A minibinder for an Lrp/AsnC family transcriptional regulator

The binder covers a surface of this Lrp/AsnC family transcriptional regulator where an exposed beta strand runs beside a helix, with hydrophobic side chains between them and charged ones along the rim.

Target sequence: MVNGYILVKTSAGTALRVLGEIKKIEQVTKACAVAGLYDIIVEFSVERVEDTAKLIVDKIHAIEGVTDTQTFICVSS

Starting binder, 77 residues: SSPAERIARAIVRALREEYEDYPSIVMERESPNTFRVTMRLRRDPNIVDILDITIMDNPETNEFLITMRVRRERVSQ

Here is the predicted structure of the unmutated complex.
Amino acid sequence: MVNGYILVKTSAGTALRVLGEIKKIEQVTKACAVAGLYDIIVEFSVERVEDTAKLIVDKIHAIEGVTDTQTFICVSS
Amino acid sequence: SSPAERIARAIVRALREEYEDYPSIVMERESPNTFRVTMRLRRDPNIVDILDITIMDNPETNEFLITMRVRRERVSQ
């Protein structure tokens, strides 16, 4: 299992709707609206690292209002 | 091959399986321990999403860092 965090920036006025849509995604374990440079912090869990890229492109960025994301995964051997 | 290279190749394979109609996926070695994967995804005639993934080995530990950024750009008409 691979766990990580996605920082999401949204269009003006869309953050709460986008948050609601993000919470419906199976791989999302937590999500909350935040104040700052980004609008939403997402915690996620996927089976493989390559599944993270598909989650972001297929599910997160498919939501109308999402404009920018940045994801962090730190893996140790 | 290095863990960073194997992860980068797995990501490229997964993206190509999902996005067969998007041939703009590029994998590059930035340095001996850093790989970069980029993809341009056209959402409509005026909007392009740019995926930028960096996989970097930490040469002092057996850890590596994966960052993924997706940003949305408006293309001039």

The binder's fourth strand pairs with the target backbone from Thr67 to Ser77, while its first helix and the following loop meet the target helix between Val49 and Asp58. All structures and changes in binding here come from computation, not experiment. Each round starts from the working design, the best so far, and only swaps that improve on it carry forward.

Round 1 makes the swap Arg72Lys in the fourth strand, where arginine rests against target Thr67 and hydrogen bonds to the backbones of Val66 and Thr67. The swap is predicted to be tolerated, without benefit. Lysine only grazes target His61 and Thr67, which suggests that arginine's contacts are dispensable.

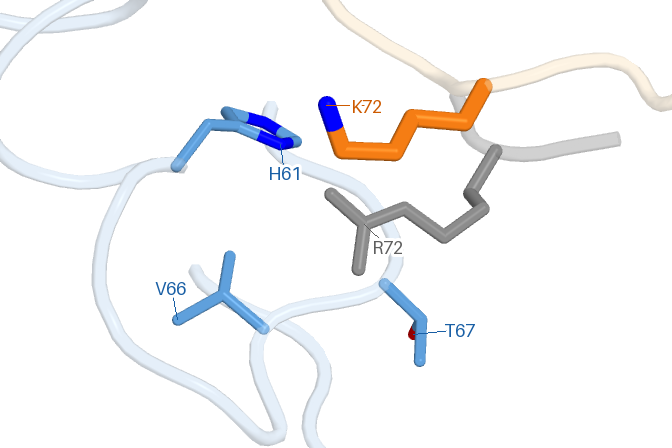
Arg72Lys, with the old side chain gray, the new one orange, and target His61, Val66 and Thr67 blue. The close-ups each come from a single predicted structure, whose polar contacts are dashed; the text goes by what most predictions agree on, which may be fewer bonds.

In round 2, Leu65Gln replaces a fourth-strand leucine that brushes target Ile73. Expected binding stays about level. Glutamine finds no lasting partner, but there was probably little to lose.

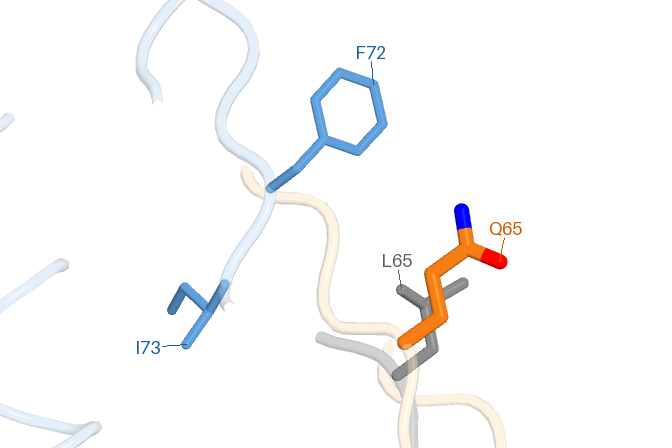
Leu65Gln beside target Phe72 and Ile73.

Round 3 tries Ala10Phe in the first helix, where alanine just reaches target Glu50. The variant is expected to be a weaker binder. Its placement on the target is uncertain, so contacts cannot supply a reason.

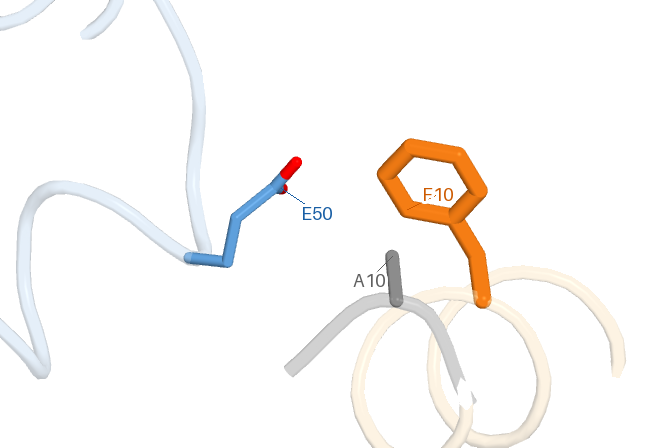
Ala10Phe with target Glu50.

Round 4 brings Val70Met to the fourth strand, where valine sits against target Ile56 and His61 and pairs with the Thr69 backbone. This is predicted to be advantageous, and Met70 joins the working design. Methionine keeps those contacts and adds target Val57, so its longer chain probably fills more of the hydrophobic space beside the helix.

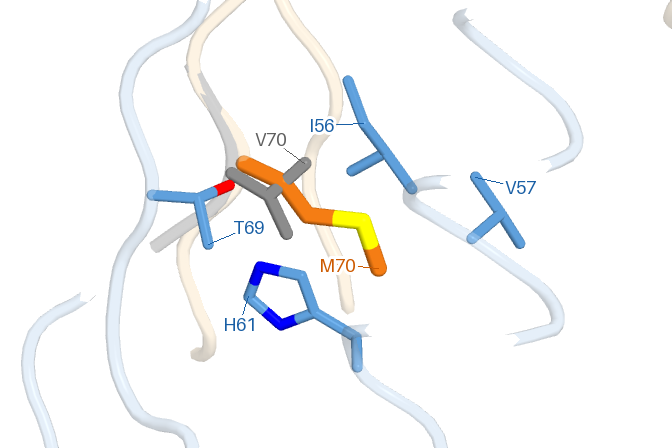
Val70Met among target Ile56, Val57, His61 and Thr69.

Met68Val, in round 5, shortens a fourth-strand side chain nestled against target Thr52, Ala53 and Ile56. A weaker binder is expected. Valine retains Ile56 and the backbone pairing with target Thr71 but loses Thr52 and Ala53, apparently lacking the reach.

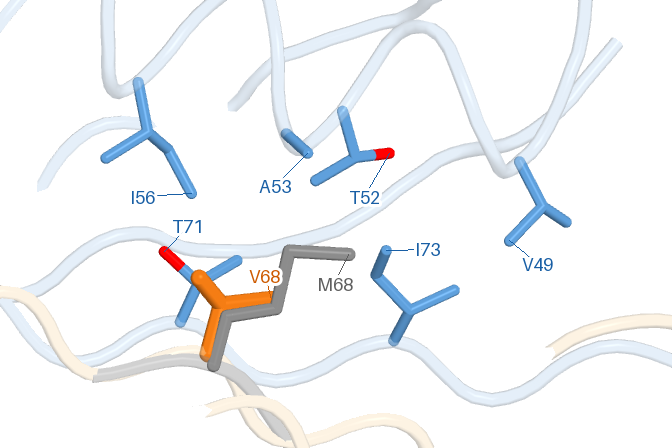
Met68Val with target Thr52, Ala53, Ile56 and Thr71.

Round 6 tests Met70Leu, where methionine touches target Ile56, Val57 and His61. The swap is predicted to be damaging. Leucine meets the same residues and adds a backbone hydrogen bond to His61, so the contacts do not explain the loss. Its branched shape may fit less comfortably.

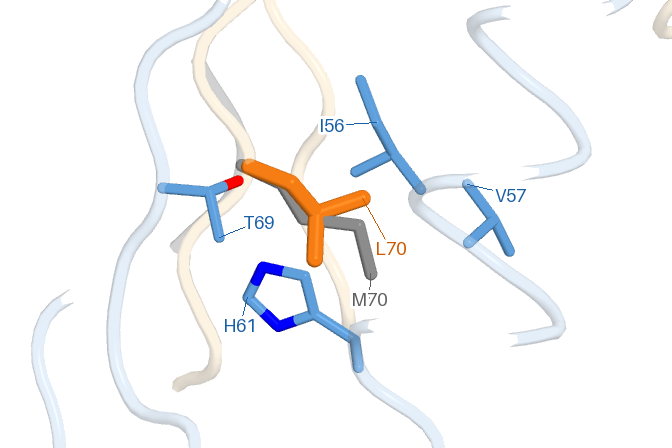
Met70Leu against target Ile56, Val57 and His61.

With Ala10Arg, round 7 revisits the helix alanine at the fringe of target Glu50. The result is expected to be a stronger binder and becomes the working design. Arginine lies along Glu50 and forms a salt bridge with it, the likely source of the gain.

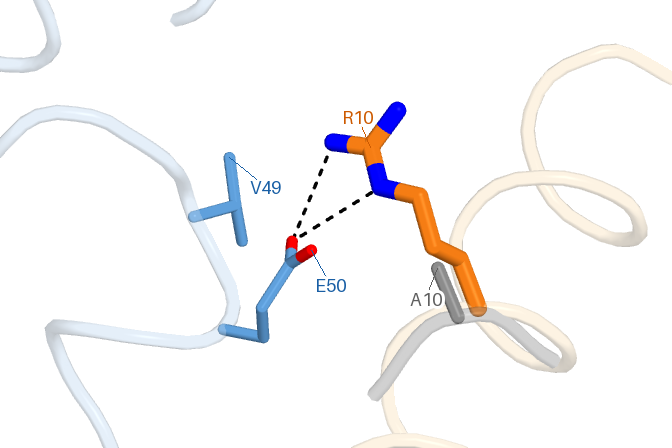
Ala10Arg near target Val49 and Glu50.

Round 8 makes Glu18Gln in the first helix, where glutamate forms a salt bridge with target Lys54 but sits near the similarly charged Asp58. The predicted effect is neutral. Glutamine stays against Lys54 and hydrogen bonds to Asp58, so the new bond and relief of repulsion may offset the lost bridge.

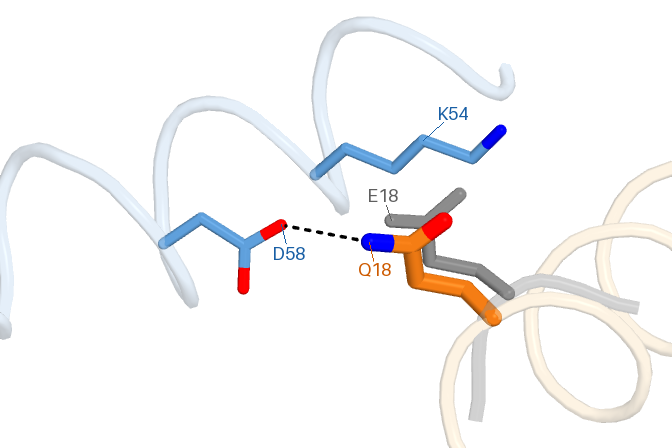
Glu18Gln with target Lys54 and Asp58.

Round 9 combines Phe64Trp, Ile66Phe and Met68Asn along the fourth strand. Phe64 covers target Val75 through Ser77, Ile66 meets target Val49 and Ile73, and Met68 meets target Thr52, Ala53 and Ile56. Together they are predicted to be severely damaging swaps. Tryptophan holds no stable contact, phenylalanine keeps isoleucine's packing partners and adds Thr52, and asparagine hydrogen bonds to target Thr71 but leaves the helix. Lost hydrophobic packing at position 68 would agree with round 5, though no single swap can be blamed.

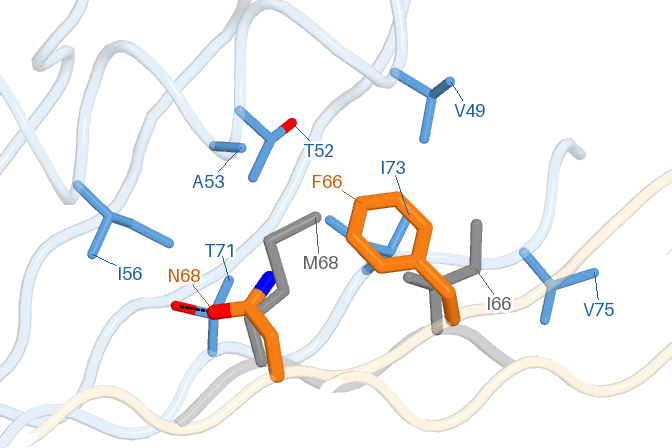
Met68Asn and Ile66Phe with target Val49, Thr52, Ala53, Ile56, Thr71 and Ile73.

In round 10, Met70Glu replaces the methionine lying against target Ile56, Val57 and His61. The variant is expected to be a much weaker binder. Glutamate reaches the same neighbours, but probably pays heavily for moving its charge out of water into largely hydrophobic surroundings.

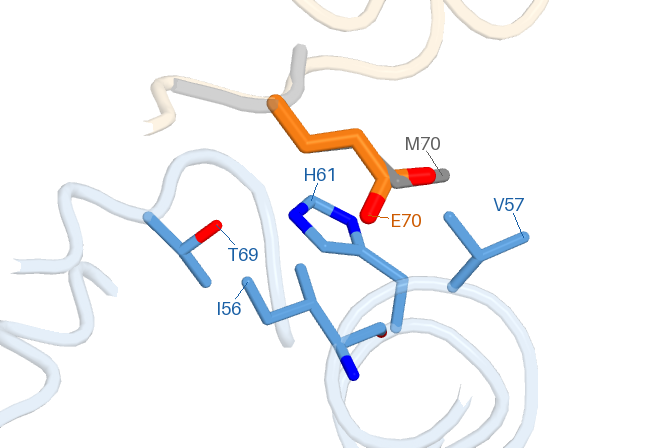
Met70Glu among target Ile56, Val57 and His61.

Round 11 tries Arg10Phe on the helix arginine paired with target Glu50. The prediction is a large loss of binding. Phenylalanine still leans on Glu50 but cannot form a salt bridge. Together with rounds 3 and 7, this suggests that the position rewards positive charge rather than bulk.

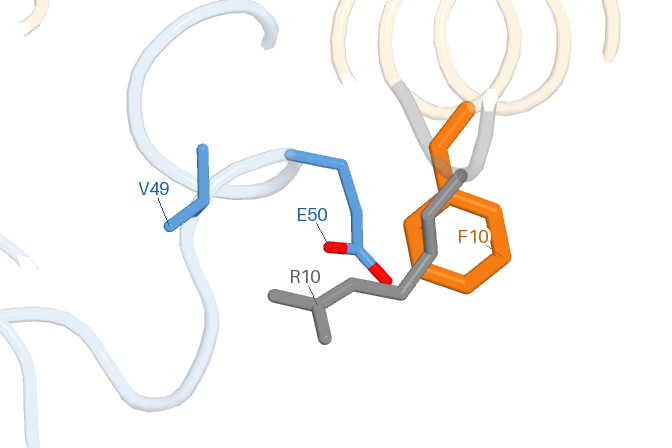
Arg10Phe beside target Val49 and Glu50.

Met70Phe, in round 12, puts a ring where methionine meets target Ile56, Val57 and His61. It is predicted to be damaging. Those contacts persist, although binder Ile11 loses touch with target Glu50. As with leucine, the side chain may adapt to the space less well than flexible methionine.

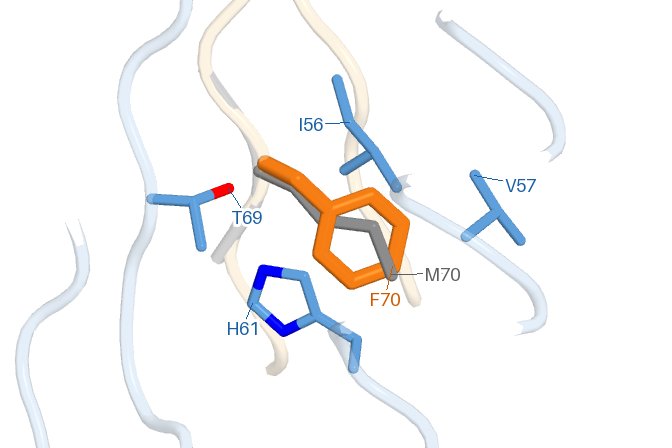
Met70Phe with target Ile56, Val57 and His61.

Round 13 joins Glu20Lys in a loop, Ser31Gly in the first strand and Phe64Thr in the fourth. Of the old residues, only Phe64 steadily touches the target, at Val75 through Ser77. A stronger binder is expected, and all three swaps are kept. Lys20 and Gly31 stay off the interface, Thr64 retains only Val75, and binder Leu15 gains target Ala53, Lys54 and Val57. The helices may settle together better, but the credit cannot be divided among the swaps.

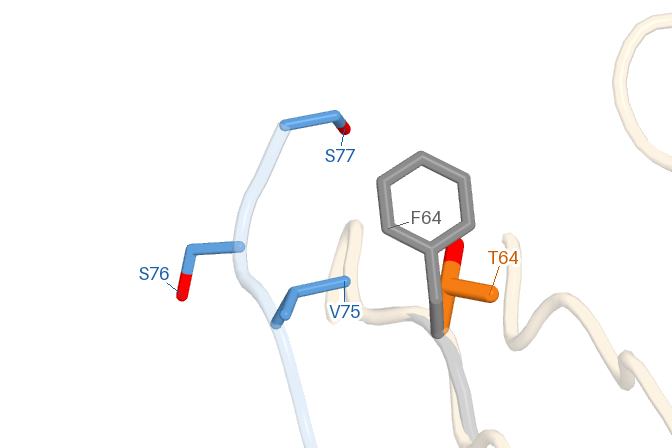
Phe64Thr alongside target Val75, Ser76 and Ser77.

Round 14 makes Arg71His at a fourth-strand position that skims target His61, Thr67 and Asp68. The swap is predicted to be tolerated, with no gain. Histidine touches the same residues just as lightly, suggesting a minor role for this side chain.

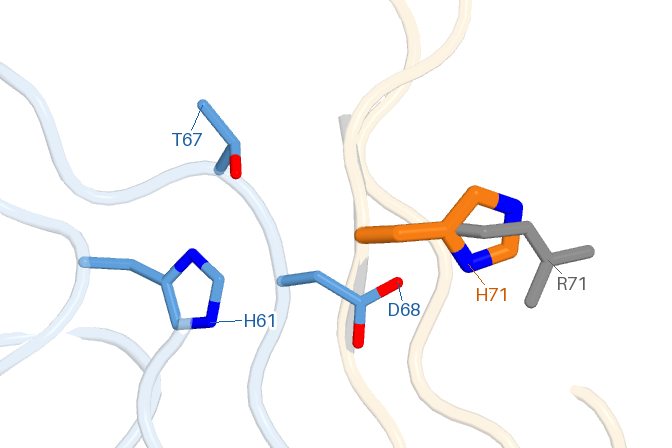
Arg71His near target His61, Thr67 and Asp68.

Round 15 groups Glu63Leu, Leu65Val and Met70Leu in the fourth strand. Glu63 contacts target Cys74, Leu65 brushes target Ile73, and Met70 lies against target Ile56, Val57 and His61. The set is predicted to be damaging. Leu63 meets target Ser76, Val65 remains peripheral, Leu70 keeps methionine's partners, and binder Leu15 loses its hold on the target helix. Met70Leu is a plausible cause, given its effect alone in round 6, but the other swaps may contribute.

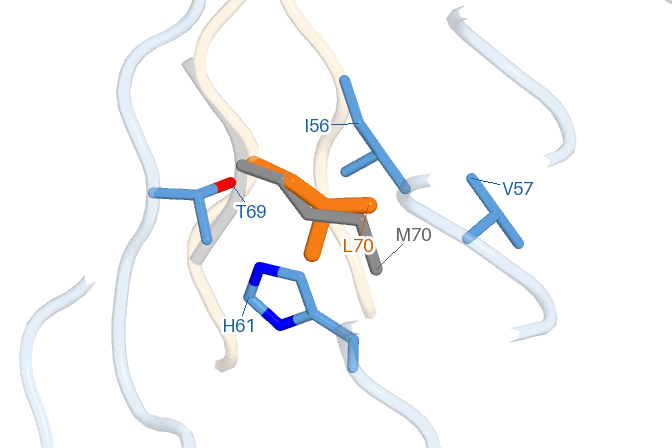
Met70Leu with target Ile56, Val57, His61 and Thr69.

In round 16, Met39Lys changes a second-strand methionine that rests on target Val57. This variant is expected to be a weaker binder. Lysine hardly reaches Val57, and binder Leu15 and Tyr22 lose it too, so the charge probably disturbs a hydrophobic cluster around that valine.

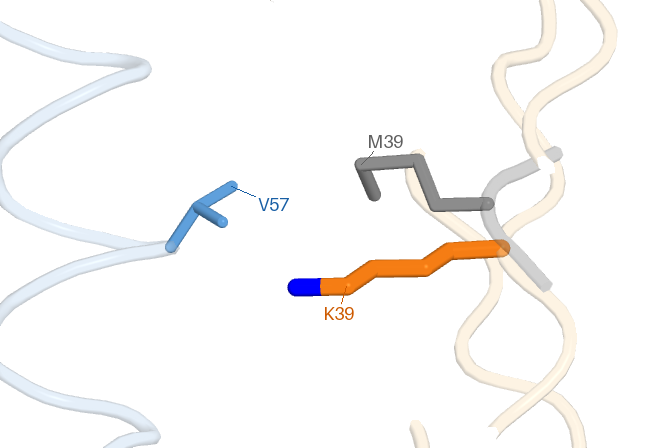
Met39Lys beside target Val57.

Round 17 tests Asn62Gly in the fourth strand, where asparagine makes backbone hydrogen bonds with target Ser77. The swap is predicted to be advantageous and enters the working design. Glycine has no lasting target contact. Binder Tyr19 regains a hydrogen bond to target Asp58 and binder Glu63 meets target Val75, while some packing between the helices is lost. These mixed changes do not clearly explain the gain.

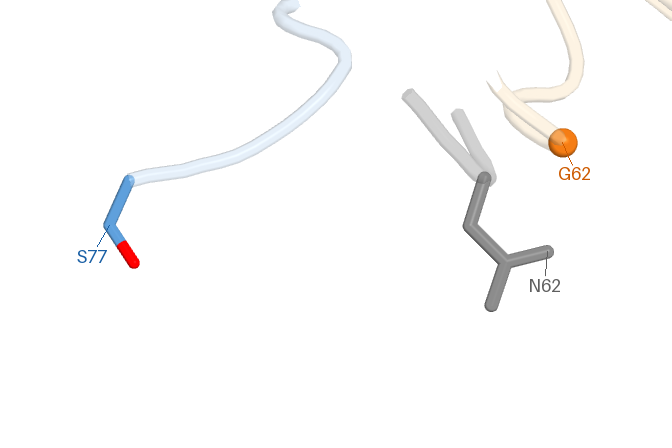
Asn62Gly with target Ser77.

Arg71Lys, in round 18, replaces the arginine lightly touching target His61, Thr67 and Asp68. Predicted binding is essentially unchanged. Lysine is equally peripheral, as histidine was, and neighbouring binder Arg69 trades its salt bridge with target Asp68 for contact with Gln70 at no apparent net cost.

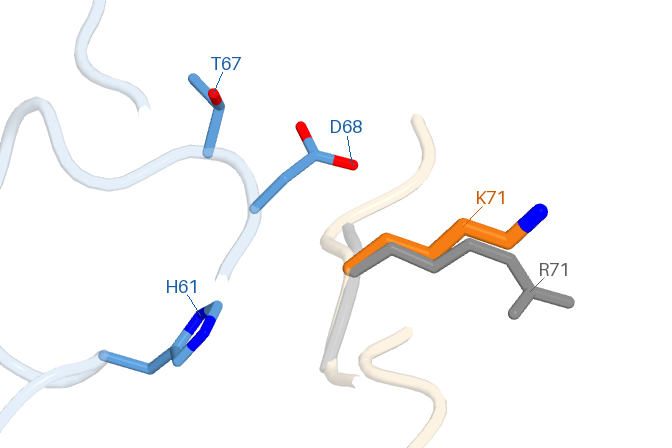
Arg71Lys near target His61, Thr67 and Asp68.

The best design is that of round 17, carrying Ala10Arg, Glu20Lys, Ser31Gly, Asn62Gly, Phe64Thr and Val70Met. It is expected to be a much stronger binder than the start, and its interface is modelled with confidence.

Final sequence: SSPAERIARRIVRALREEYKDYPSIVMEREGPNTFRVTMRLRRDPNIVDILDITIMDNPETGETLITMRMRRERVSQ

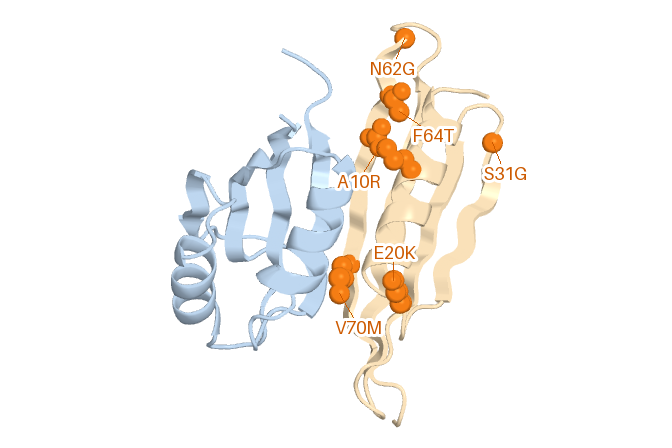
The final complex, with the target pale blue, the binder pale orange and side chains that differ from the start as orange spheres.

For this target, the predictions favor a binder strand whose positions 66, 68 and 70 pair with the backbone of target Ile73, Thr71 and Thr69 while pointing hydrophobic side chains at the target helix. Isoleucine serves at 66, and long, flexible methionine is the best of those tried at 68 and 70. They also favor arginine at binder position 10 opposite target Glu50, and uncharged packing around target Val57, supplied in the final design by Tyr19, Leu41 and Met70. Binder positions 18, 65, 71 and 72 accept the single swaps tried, and small residues suffice at 62 and 64. The predictions argue against shortening residue 68, putting a branched or aromatic side chain at 70, placing phenylalanine at 10, and bringing charge into the hydrophobic patch through position 39 or 70.